The target is a DUF1484 family protein from Burkholderiales.

Target sequence: MEQKRKFVNQIVEMERLNRECAALIASAVSLDMGVPIERQQCRDSMRALRTLLVDMRTRSLQVEMYIAEYSDLTAASNDNIK

Starting antibody Fv, with heavy chain (HC) and light chain (LC) each numbered sequentially: VH: QVQLQESGPGLVKPSETLSLTCTVSGFSVSDYDLHWVRQAPGKGLEWLGVIESSGKTYYNTPFTSRLTISVDTSKNQFSLKLSSVTAADTAVYYCARTDDSSSTHWGQGTLVTVSS VL: EIVLTQSPDFQSVTPKEKVTITCRASQSVYVLVHWYQQKPDQSPKLLIKNGTILESGIPSRFSGSGSGTDFTLTINSLEAEDAATYYCQQSYSYPFTFGQGTKLEIK

Folding the sequences together gives this model.
């Protein structure tokens, strides 16, 4: 029960982060690199994107950890049937 | 064990240069973005600037002509120099390391007083 | 420069009550807002990163929400030790900026 909640929370946060990453990329697509202030906006957006990608990577690893814990519990239940 | 420690003179005369060093342990200064933040007595936090792991520096607008942040990889230190100080520069100065843009580790802070 | 405006500037609260502190950015900072707690004569301490992520070792009574321009720090059941000044900070764009602070006192 608590493991399932932790799993869902990570997936929901990853979905939120994915929307924010998409917004950062979209904000950069229209920027003109010939305009100094728009170059700086691109740098800001790419730095922010890197931050969010690290957060997403961390959450993805946490999900794998929860999957491993769930698999161990499921394996133990099957052994009891034998 | 990640630690940051500010050091330098606690008293600086007006018009002189304020010079502080942050000595770090538990990580290399070349691997992280490193910041200086200050707080005048009874006031809020003010971001001064950063030296990124690439060596690139960015300074808050009021300080662009007076502030230098630099790193000494061989001593595992980074430093702040603020020229032409006035009483308005009296503050507690903090060094901080950011992990993915948030400041997770801070020095204890050092008070610098600008007075004749 | 991105201005962060906190509300309220200070608040006096009874223990066990819920506290809400807001941070409004002058332009979108996506989720790149962080919350710090500072007690007298101490360094700031990170509580919440990227709008919602509770830093390791921070009690679960602290939570963060928001994205874009409007962010909230919530303390669900105030403890005496939570008396401090709270700051939001954006890390989307240089210069990084802090809110003016919210001082929280316990009745």
């Amino acid at each position: 029960m608590e493991q399932k909640r932790k799993f869902v929370n990570q997936i929901v946060e990853m979905e939120r982060l994915n929307r924010e990453c998409a917004a950062l990329i979209a904000s950069a697509v229209s920027l003109d690199m010939g305009v100094p202030i728009e170059r700086q906006q691109c740098r800001d957006s790419m730095r922010a994107l890197r931050t969010l990608l690290v957060d997403m990577r961390t959450r993805s690893l946490q999900v794998e950890m929860y999957i491993a814990e769930y698999s161990d519990l499921t394996a133990a239940s099957n052994d009891n049937i034998k | 064990q990640v630690q940051l420690q500010e050091s330098g003179p606690g008293l600086v005369k007006p018009s002189e240069t304020l010079s502080l060093t942050c000595t770090v342990s538990g990580f290399s200064v070349s691997d992280y973005d490193l910041h200086w933040v200050r707080q005048a007595p009874g006031k809020g936090l003010e971001w001064l600037g950063v030296i990124e792991s690439s060596g690139k520096t960015y300074y808050n607008t009021p300080f662009t002509s007076r502030l230098t942040i630099s790193v000494d990889t061989s001593k595992n230190q980074f430093s702040l120099k603020l020229s032409s100080v006035t009483a308005a520069d009296t503050a507690v100065y903090y060094c901080a390391r950011t992990d993915d843009s948030s400041s997770t580790h801070w020095g204890q802070g050092t008070l610098v007083t600008v007075s004749s | 420069e991105i201005v962060l405006t906190q509300s309220p500037d200070f608040q006096s609260v009874t223990p066990k009550e819920k506290v809400t502190i807001t941070c409004r950015a002058s332009q979108s900072v996506y989720v790149l807002v962080h919350w710090y707690q500072q007690k007298p004569d101490q360094s700031p301490k990170l509580l919440i990163k990227n709008g919602t992520i509770l830093e390791s070792g921070i009690p679960s009574r602290f939570s963060g929400s928001g994205s874009g321009t409007d962010f909230t720090l919530t303390i669900n059941s105030l403890e005496a030790e939570d008396a401090a000044t709270y700051y939001c900070q954006q890390s989307y764009s240089y210069p990084f900026t802090f809110g003016q602070g919210t001082k929280l006192e316990i009745k």

All structures and effects described here are computed predictions, and none has been measured in the lab.

## Mutant 1: lysine at LC 94

Q: What does LC p.Tyr94Lys, in CDR-L3, do?

A: It is predicted to diminish binding sharply. LC Tyr94 rests against target Arg47, whereas the lysine mutant has no reliably modelled position on the target. A charged side chain probably suits this spot poorly, and a positive one may repel the arginine. Tyrosine stays.

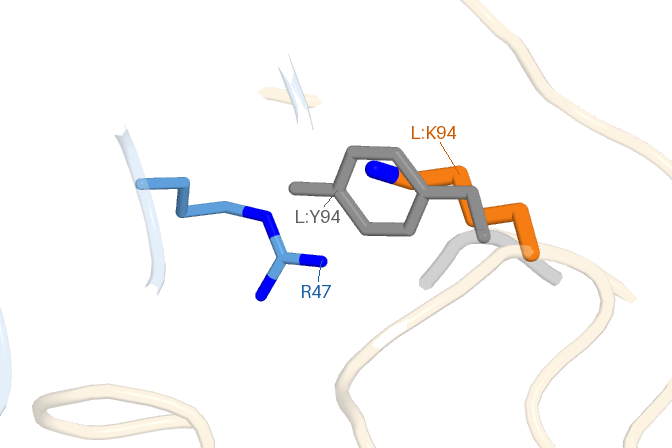
LC p.Tyr94Lys beside target Arg47, with the old side chain in gray, the new one in orange and the target in blue. Throughout, dashed lines are the polar contacts of just the one model drawn; the text goes by what most predictions agree on, which may be fewer bonds.

## Mutant 2: tyrosine at LC 93

Q: How does the neighboring edit LC p.Ser93Tyr fare?

A: This edit is predicted to diminish binding greatly. LC Ser93 hydrogen-bonds to target Asp44, and with tyrosine no dependable complex emerges. Both side chains carry a hydroxyl, but tyrosine's sits beyond a bulky ring that may not fit. Serine remains.

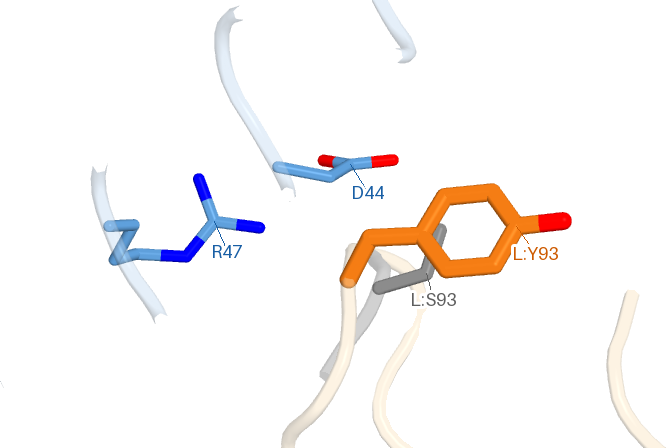
LC p.Ser93Tyr overlaid on the earlier design's pose, with target Asp44 and Arg47.

## Mutant 3: tryptophan at LC 52

Q: What happens with LC p.Thr52Trp in CDR-L2?

A: Tryptophan is predicted to boost binding, and this becomes the best design so far. Threonine hydrogen-bonds to target Glu13 and Arg16. Tryptophan keeps the Glu13 bond and lies across target Glu13, Arg16, Leu17 and Glu20. Its broad ring likely suits the leucine and the carbon-rich stems of the charged residues.

Elsewhere, HC Asp100 gains contact with target Thr51, LC Tyr30 with target Ser27, and LC Asn50 with target Leu52, while LC Ile53 leaves target Arg59.

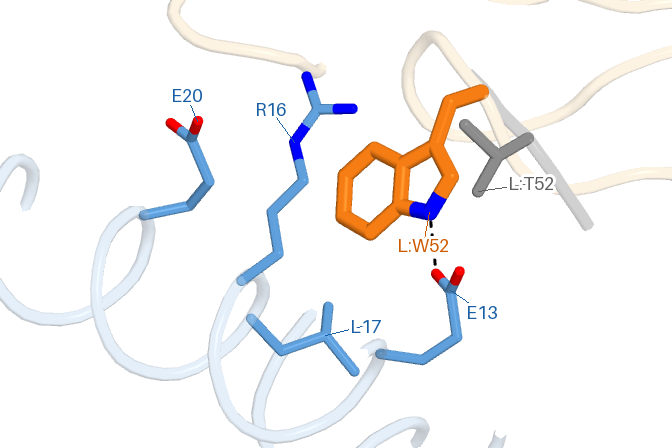
LC p.Thr52Trp with target Glu13, Arg16, Leu17 and Glu20.

## Mutant 4: serine at LC 52

Q: What if that side chain shrinks, with LC p.Trp52Ser?

A: The edit is predicted to diminish binding. Serine hydrogen-bonds to target Arg16 but gives up the Glu13 bond and the ring's packing. LC Tyr30 and Asn50 also lose their recent gains. LC Ile53 now meets target Asp55 and Arg59, apparently without making up the difference, so tryptophan stays.

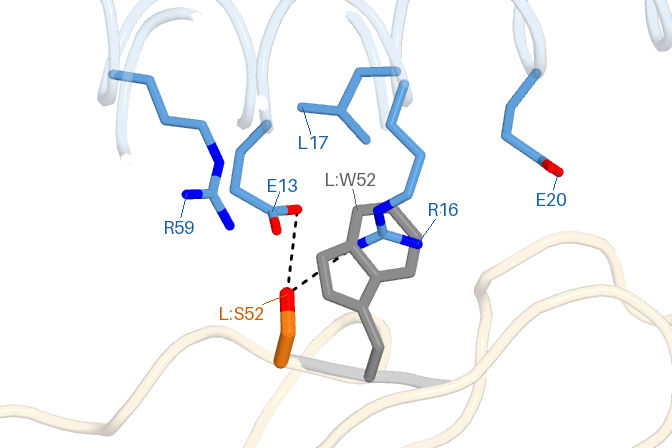
LC p.Trp52Ser with target Glu13, Arg16, Leu17, Glu20 and Arg59.

## Mutant 5: arginine at LC 92

Q: Back in CDR-L3, what comes of LC p.Tyr92Arg?

A: Predicted binding is greatly diminished. LC Tyr92 nestles against target Asp44, Ser45 and Ala48, hydrogen-bonds to Ser45 and has a backbone hydrogen bond with target Arg47. The arginine mutant cannot be placed with confidence, suggesting that a flexible, charged chain is a poor substitute for the ring. The edit is dropped.

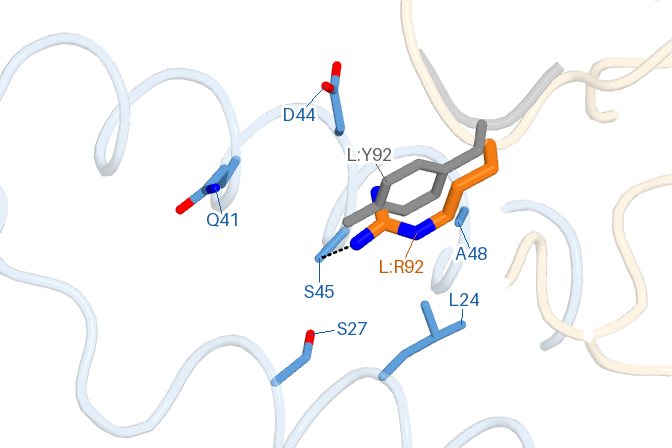
LC p.Tyr92Arg with target Leu24, Ser27, Gln41, Asp44, Ser45 and Ala48.

## Mutant 6: methionine at LC 52

Q: How does LC p.Trp52Met compare with the best design so far?

A: Methionine is predicted to diminish binding severely. It only grazes target Glu13, Arg16 and Arg59, and the Glu13 hydrogen bond disappears. LC Tyr30 trades target Ser27 for Glu20, LC Ile53 reaches target Asp55, and LC Asn50 leaves target Leu52. Hydrophobicity alone seems insufficient here, and tryptophan is retained.

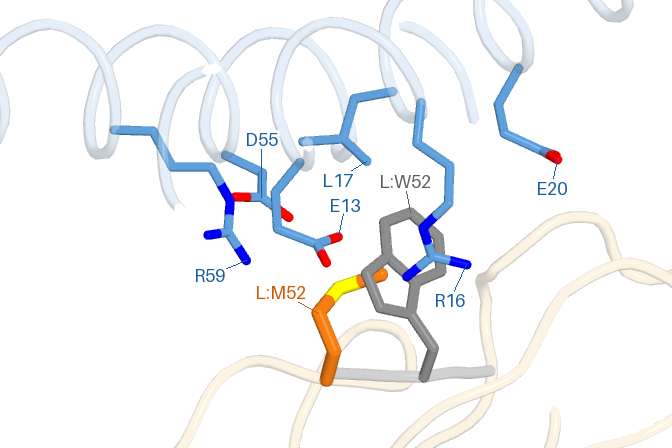
LC p.Trp52Met with target Glu13, Arg16, Leu17, Glu20, Asp55 and Arg59.

## Mutant 7: glutamine at LC 94

Q: What is the effect of LC p.Tyr94Gln?

A: Binding is predicted to stay about the same. Tyrosine's packing on target Arg47 gives way to faint contact with target Arg43, Asp44 and Arg47, and HC Asp100 loses target Thr51. The ring thus appears dispensable, which points to charge as lysine's problem. With no clear gain, tyrosine stays.

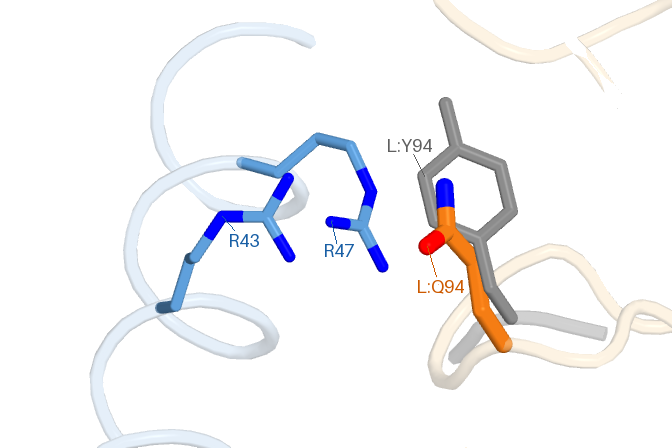
LC p.Tyr94Gln with target Arg43 and Arg47.

## Mutant 8: histidine at HC 52

Q: On the heavy chain, what does HC p.Glu52His in CDR-H2 do?

A: It is predicted to diminish binding drastically. HC Glu52 only brushes target Arg47, yet histidine leaves the whole pose uncertain. Opposite charges attract without tight packing, so the glutamate may matter more than its light contact suggests. It is kept.

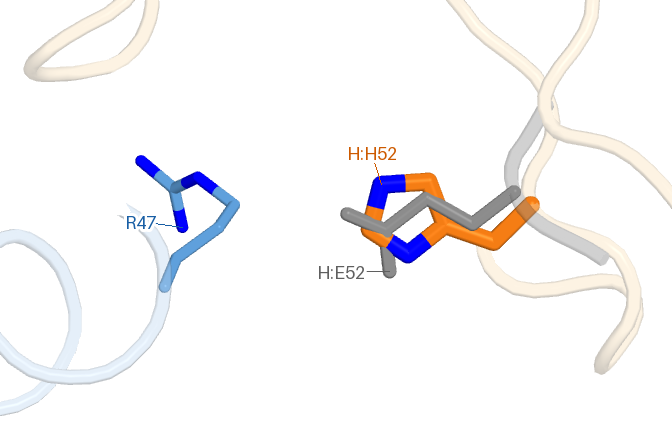
HC p.Glu52His overlaid on the earlier design's pose, with target Arg47.

## Mutant 9: glutamate at LC 94

Q: What about a negative charge, through LC p.Tyr94Glu?

A: Predicted binding falls steeply, and the edit is discarded. Glutamate might seem a natural partner for target Arg47, which the tyrosine leans on, but no trustworthy pose results. Repulsion from nearby target Asp44 is one possible cause. With lysine also faring badly, this position seems to disfavor either charge.

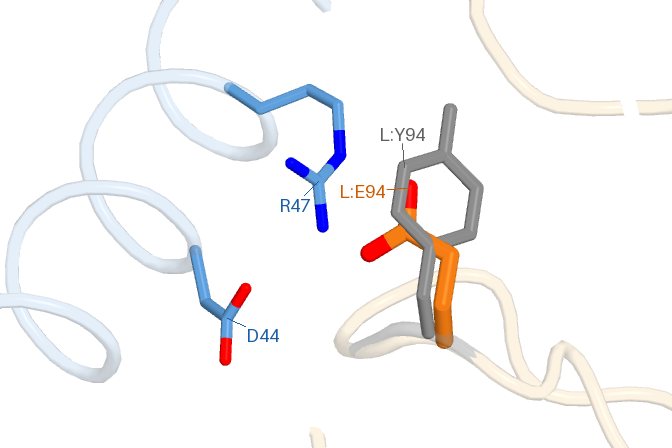
LC p.Tyr94Glu overlaid on the earlier design's pose, with target Asp44 and Arg47.

## Mutant 10: lysine at LC 52

Q: How does CDR-L2 respond to LC p.Trp52Lys?

A: Lysine is predicted to diminish binding greatly. It forms a salt bridge with target Glu13 but also sits near the positive target Arg16. The ring's packing is gone, as are the contacts of LC Tyr30 with target Ser27 and LC Asn50 with target Leu52. On this patch of mixed charge, broad coverage seems worth more than an ion pair. Tryptophan stays.

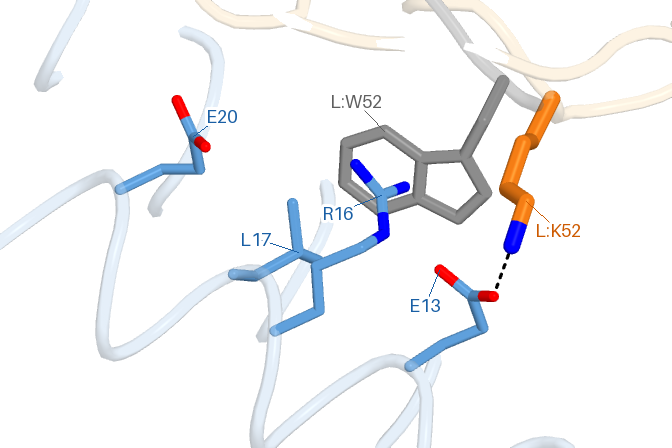
LC p.Trp52Lys with target Glu13, Arg16, Leu17 and Glu20.

## Mutant 11: glycine at HC 102

Q: What follows from HC p.Ser102Gly in CDR-H3?

A: The edit is predicted to boost binding and is carried forward. Serine has no consistent contact with the target, while glycine just skims target Thr51, against which HC Asp100 stops packing. These contacts do not explain the gain, though glycine may let the loop adopt a more comfortable shape.

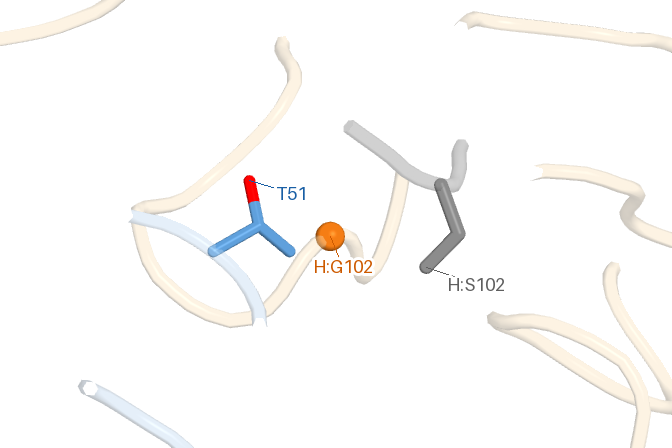
HC p.Ser102Gly with target Thr51.

## Mutant 12: arginine at LC 91

Q: Where does LC p.Ser91Arg, in CDR-L3, lead?

A: Arginine is predicted to boost binding, and it joins the best design so far. Serine lightly touches target Arg47, whereas arginine makes no lasting target contact. However, HC Glu52 now forms a salt bridge with target Arg47, even as HC Asp100 loses target Val54 and LC Tyr92 loses target Ala48. The benefit may be indirect, perhaps through positioning that glutamate.

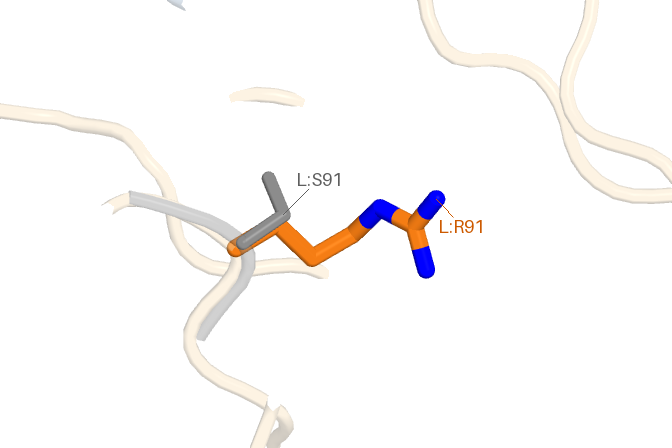
LC p.Ser91Arg, with no target residue close enough to be drawn.

## Mutant 13: tryptophan at LC 92

Q: What does a larger ring do, in LC p.Tyr92Trp?

A: It is predicted to diminish binding. Like tyrosine, tryptophan packs against target Leu24, Asp44 and Ser45 and has the backbone bond with Arg47. It adds target Ala48, and HC Ser101 settles against target Val54. But the hydrogen bond to target Ser45 is lost, which probably outweighs the extra packing. Tyrosine remains.

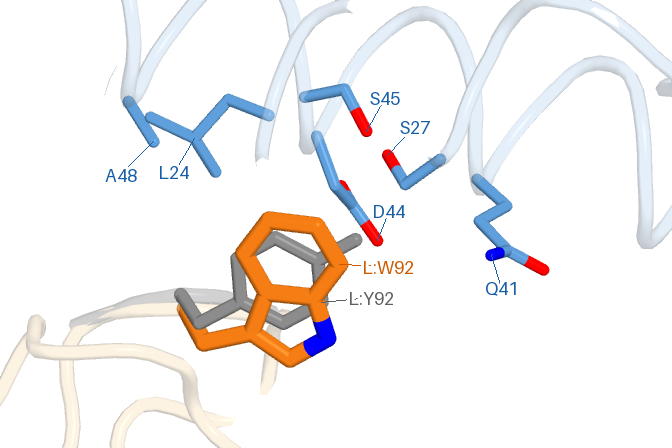
LC p.Tyr92Trp with target Leu24, Ser27, Gln41, Asp44, Ser45 and Ala48.

## Mutant 14: threonine at LC 31

Q: How does LC p.Val31Thr in CDR-L1 turn out?

A: Predicted binding is diminished, so valine stays. Valine sits against target Glu20 and Leu52, while threonine retains only Glu20. The side chains are similar in shape, but swapping a methyl for a hydroxyl likely makes a poorer neighbor for the oily leucine.

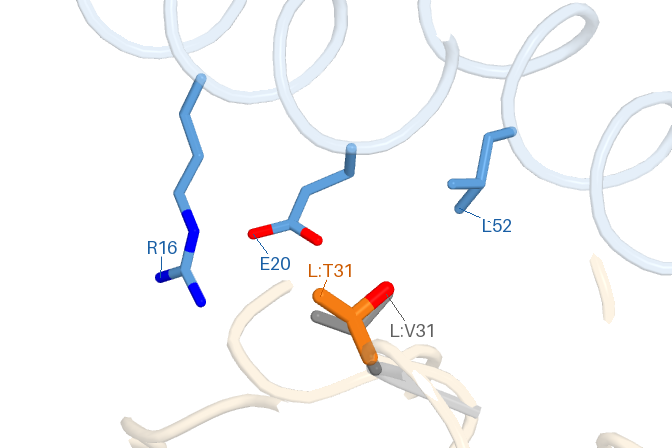
LC p.Val31Thr with target Arg16, Glu20 and Leu52.

## Mutant 15: phenylalanine at LC 94

Q: What happens when LC p.Tyr94Phe removes a hydroxyl?

A: Predicted binding is essentially unchanged. Either ring rests on target Arg47, so the hydroxyl appears to add little. HC Asp100 regains target Val54, while the salt bridge between HC Glu52 and target Arg47 is lost. The edit is not adopted.

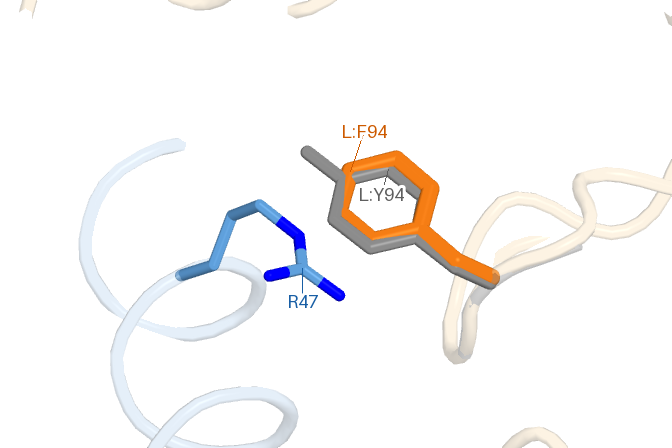
LC p.Tyr94Phe with target Arg47.

## Mutant 16: threonine at HC 101

Q: What does HC p.Ser101Thr do in CDR-H3?

A: It is predicted to leave binding roughly level. Both residues merely brush target Thr51 and Val54. HC Asp100 picks up target Val54, but HC Glu52 loses its salt bridge and LC Val31 loses target Leu52. The added methyl seems to find little to grip, and serine stays.

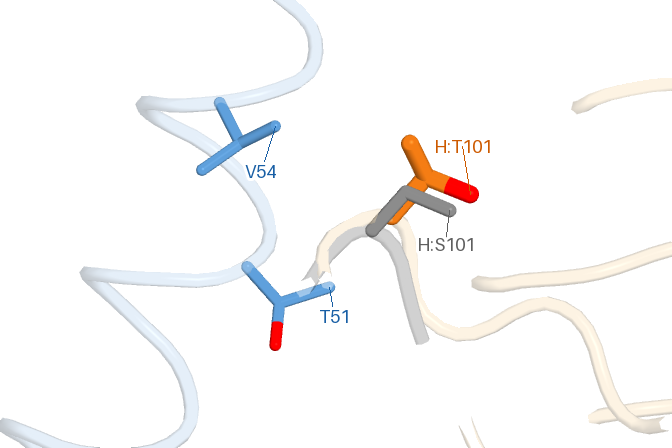
HC p.Ser101Thr with target Thr51 and Val54.

## What this target wants

The best design overall is mutant 12, carrying HC p.Ser102Gly and LC p.Thr52Trp/p.Ser91Arg. Together, these edits are predicted to boost binding greatly over the start, with a confidently modelled interface.

Final sequence: VH: QVQLQESGPGLVKPSETLSLTCTVSGFSVSDYDLHWVRQAPGKGLEWLGVIESSGKTYYNTPFTSRLTISVDTSKNQFSLKLSSVTAADTAVYYCARTDDSGSTHWGQGTLVTVSS VL: EIVLTQSPDFQSVTPKEKVTITCRASQSVYVLVHWYQQKPDQSPKLLIKNGWILESGIPSRFSGSGSGTDFTLTINSLEAEDAATYYCQQRYSYPFTFGQGTKLEIK

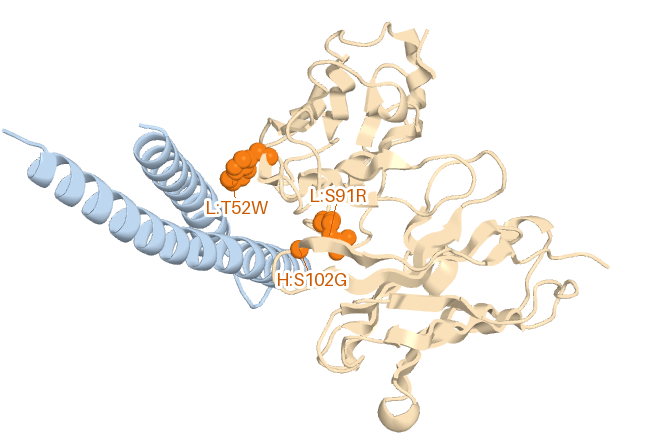
The final complex, with the target in pale blue, the binder in pale orange and side chains that differ from the start as orange spheres.

The predictions favor a binder that grips the target's helices mainly through its light chain. At LC 52 they prefer tryptophan, which bonds to target Glu13 and covers Arg16, Leu17 and Glu20. At LC 31 they prefer nonpolar valine against target Leu52. In CDR-L3, they favor LC Tyr92 bonding to target Ser45, a small LC Ser93 bonding to target Asp44, and an uncharged residue at LC 94. Support comes from HC Glu52 paired with target Arg47 and, apparently indirectly, from LC Arg91 and HC Gly102.

The predictions argue against serine, methionine or lysine at LC 52, threonine at LC 31, arginine or tryptophan at LC 92, a bulky ring at LC 93, either charge at LC 94, and histidine at HC 52. Acidic and basic residues lie close together on this target, so a new charge facing one can easily land beside the other.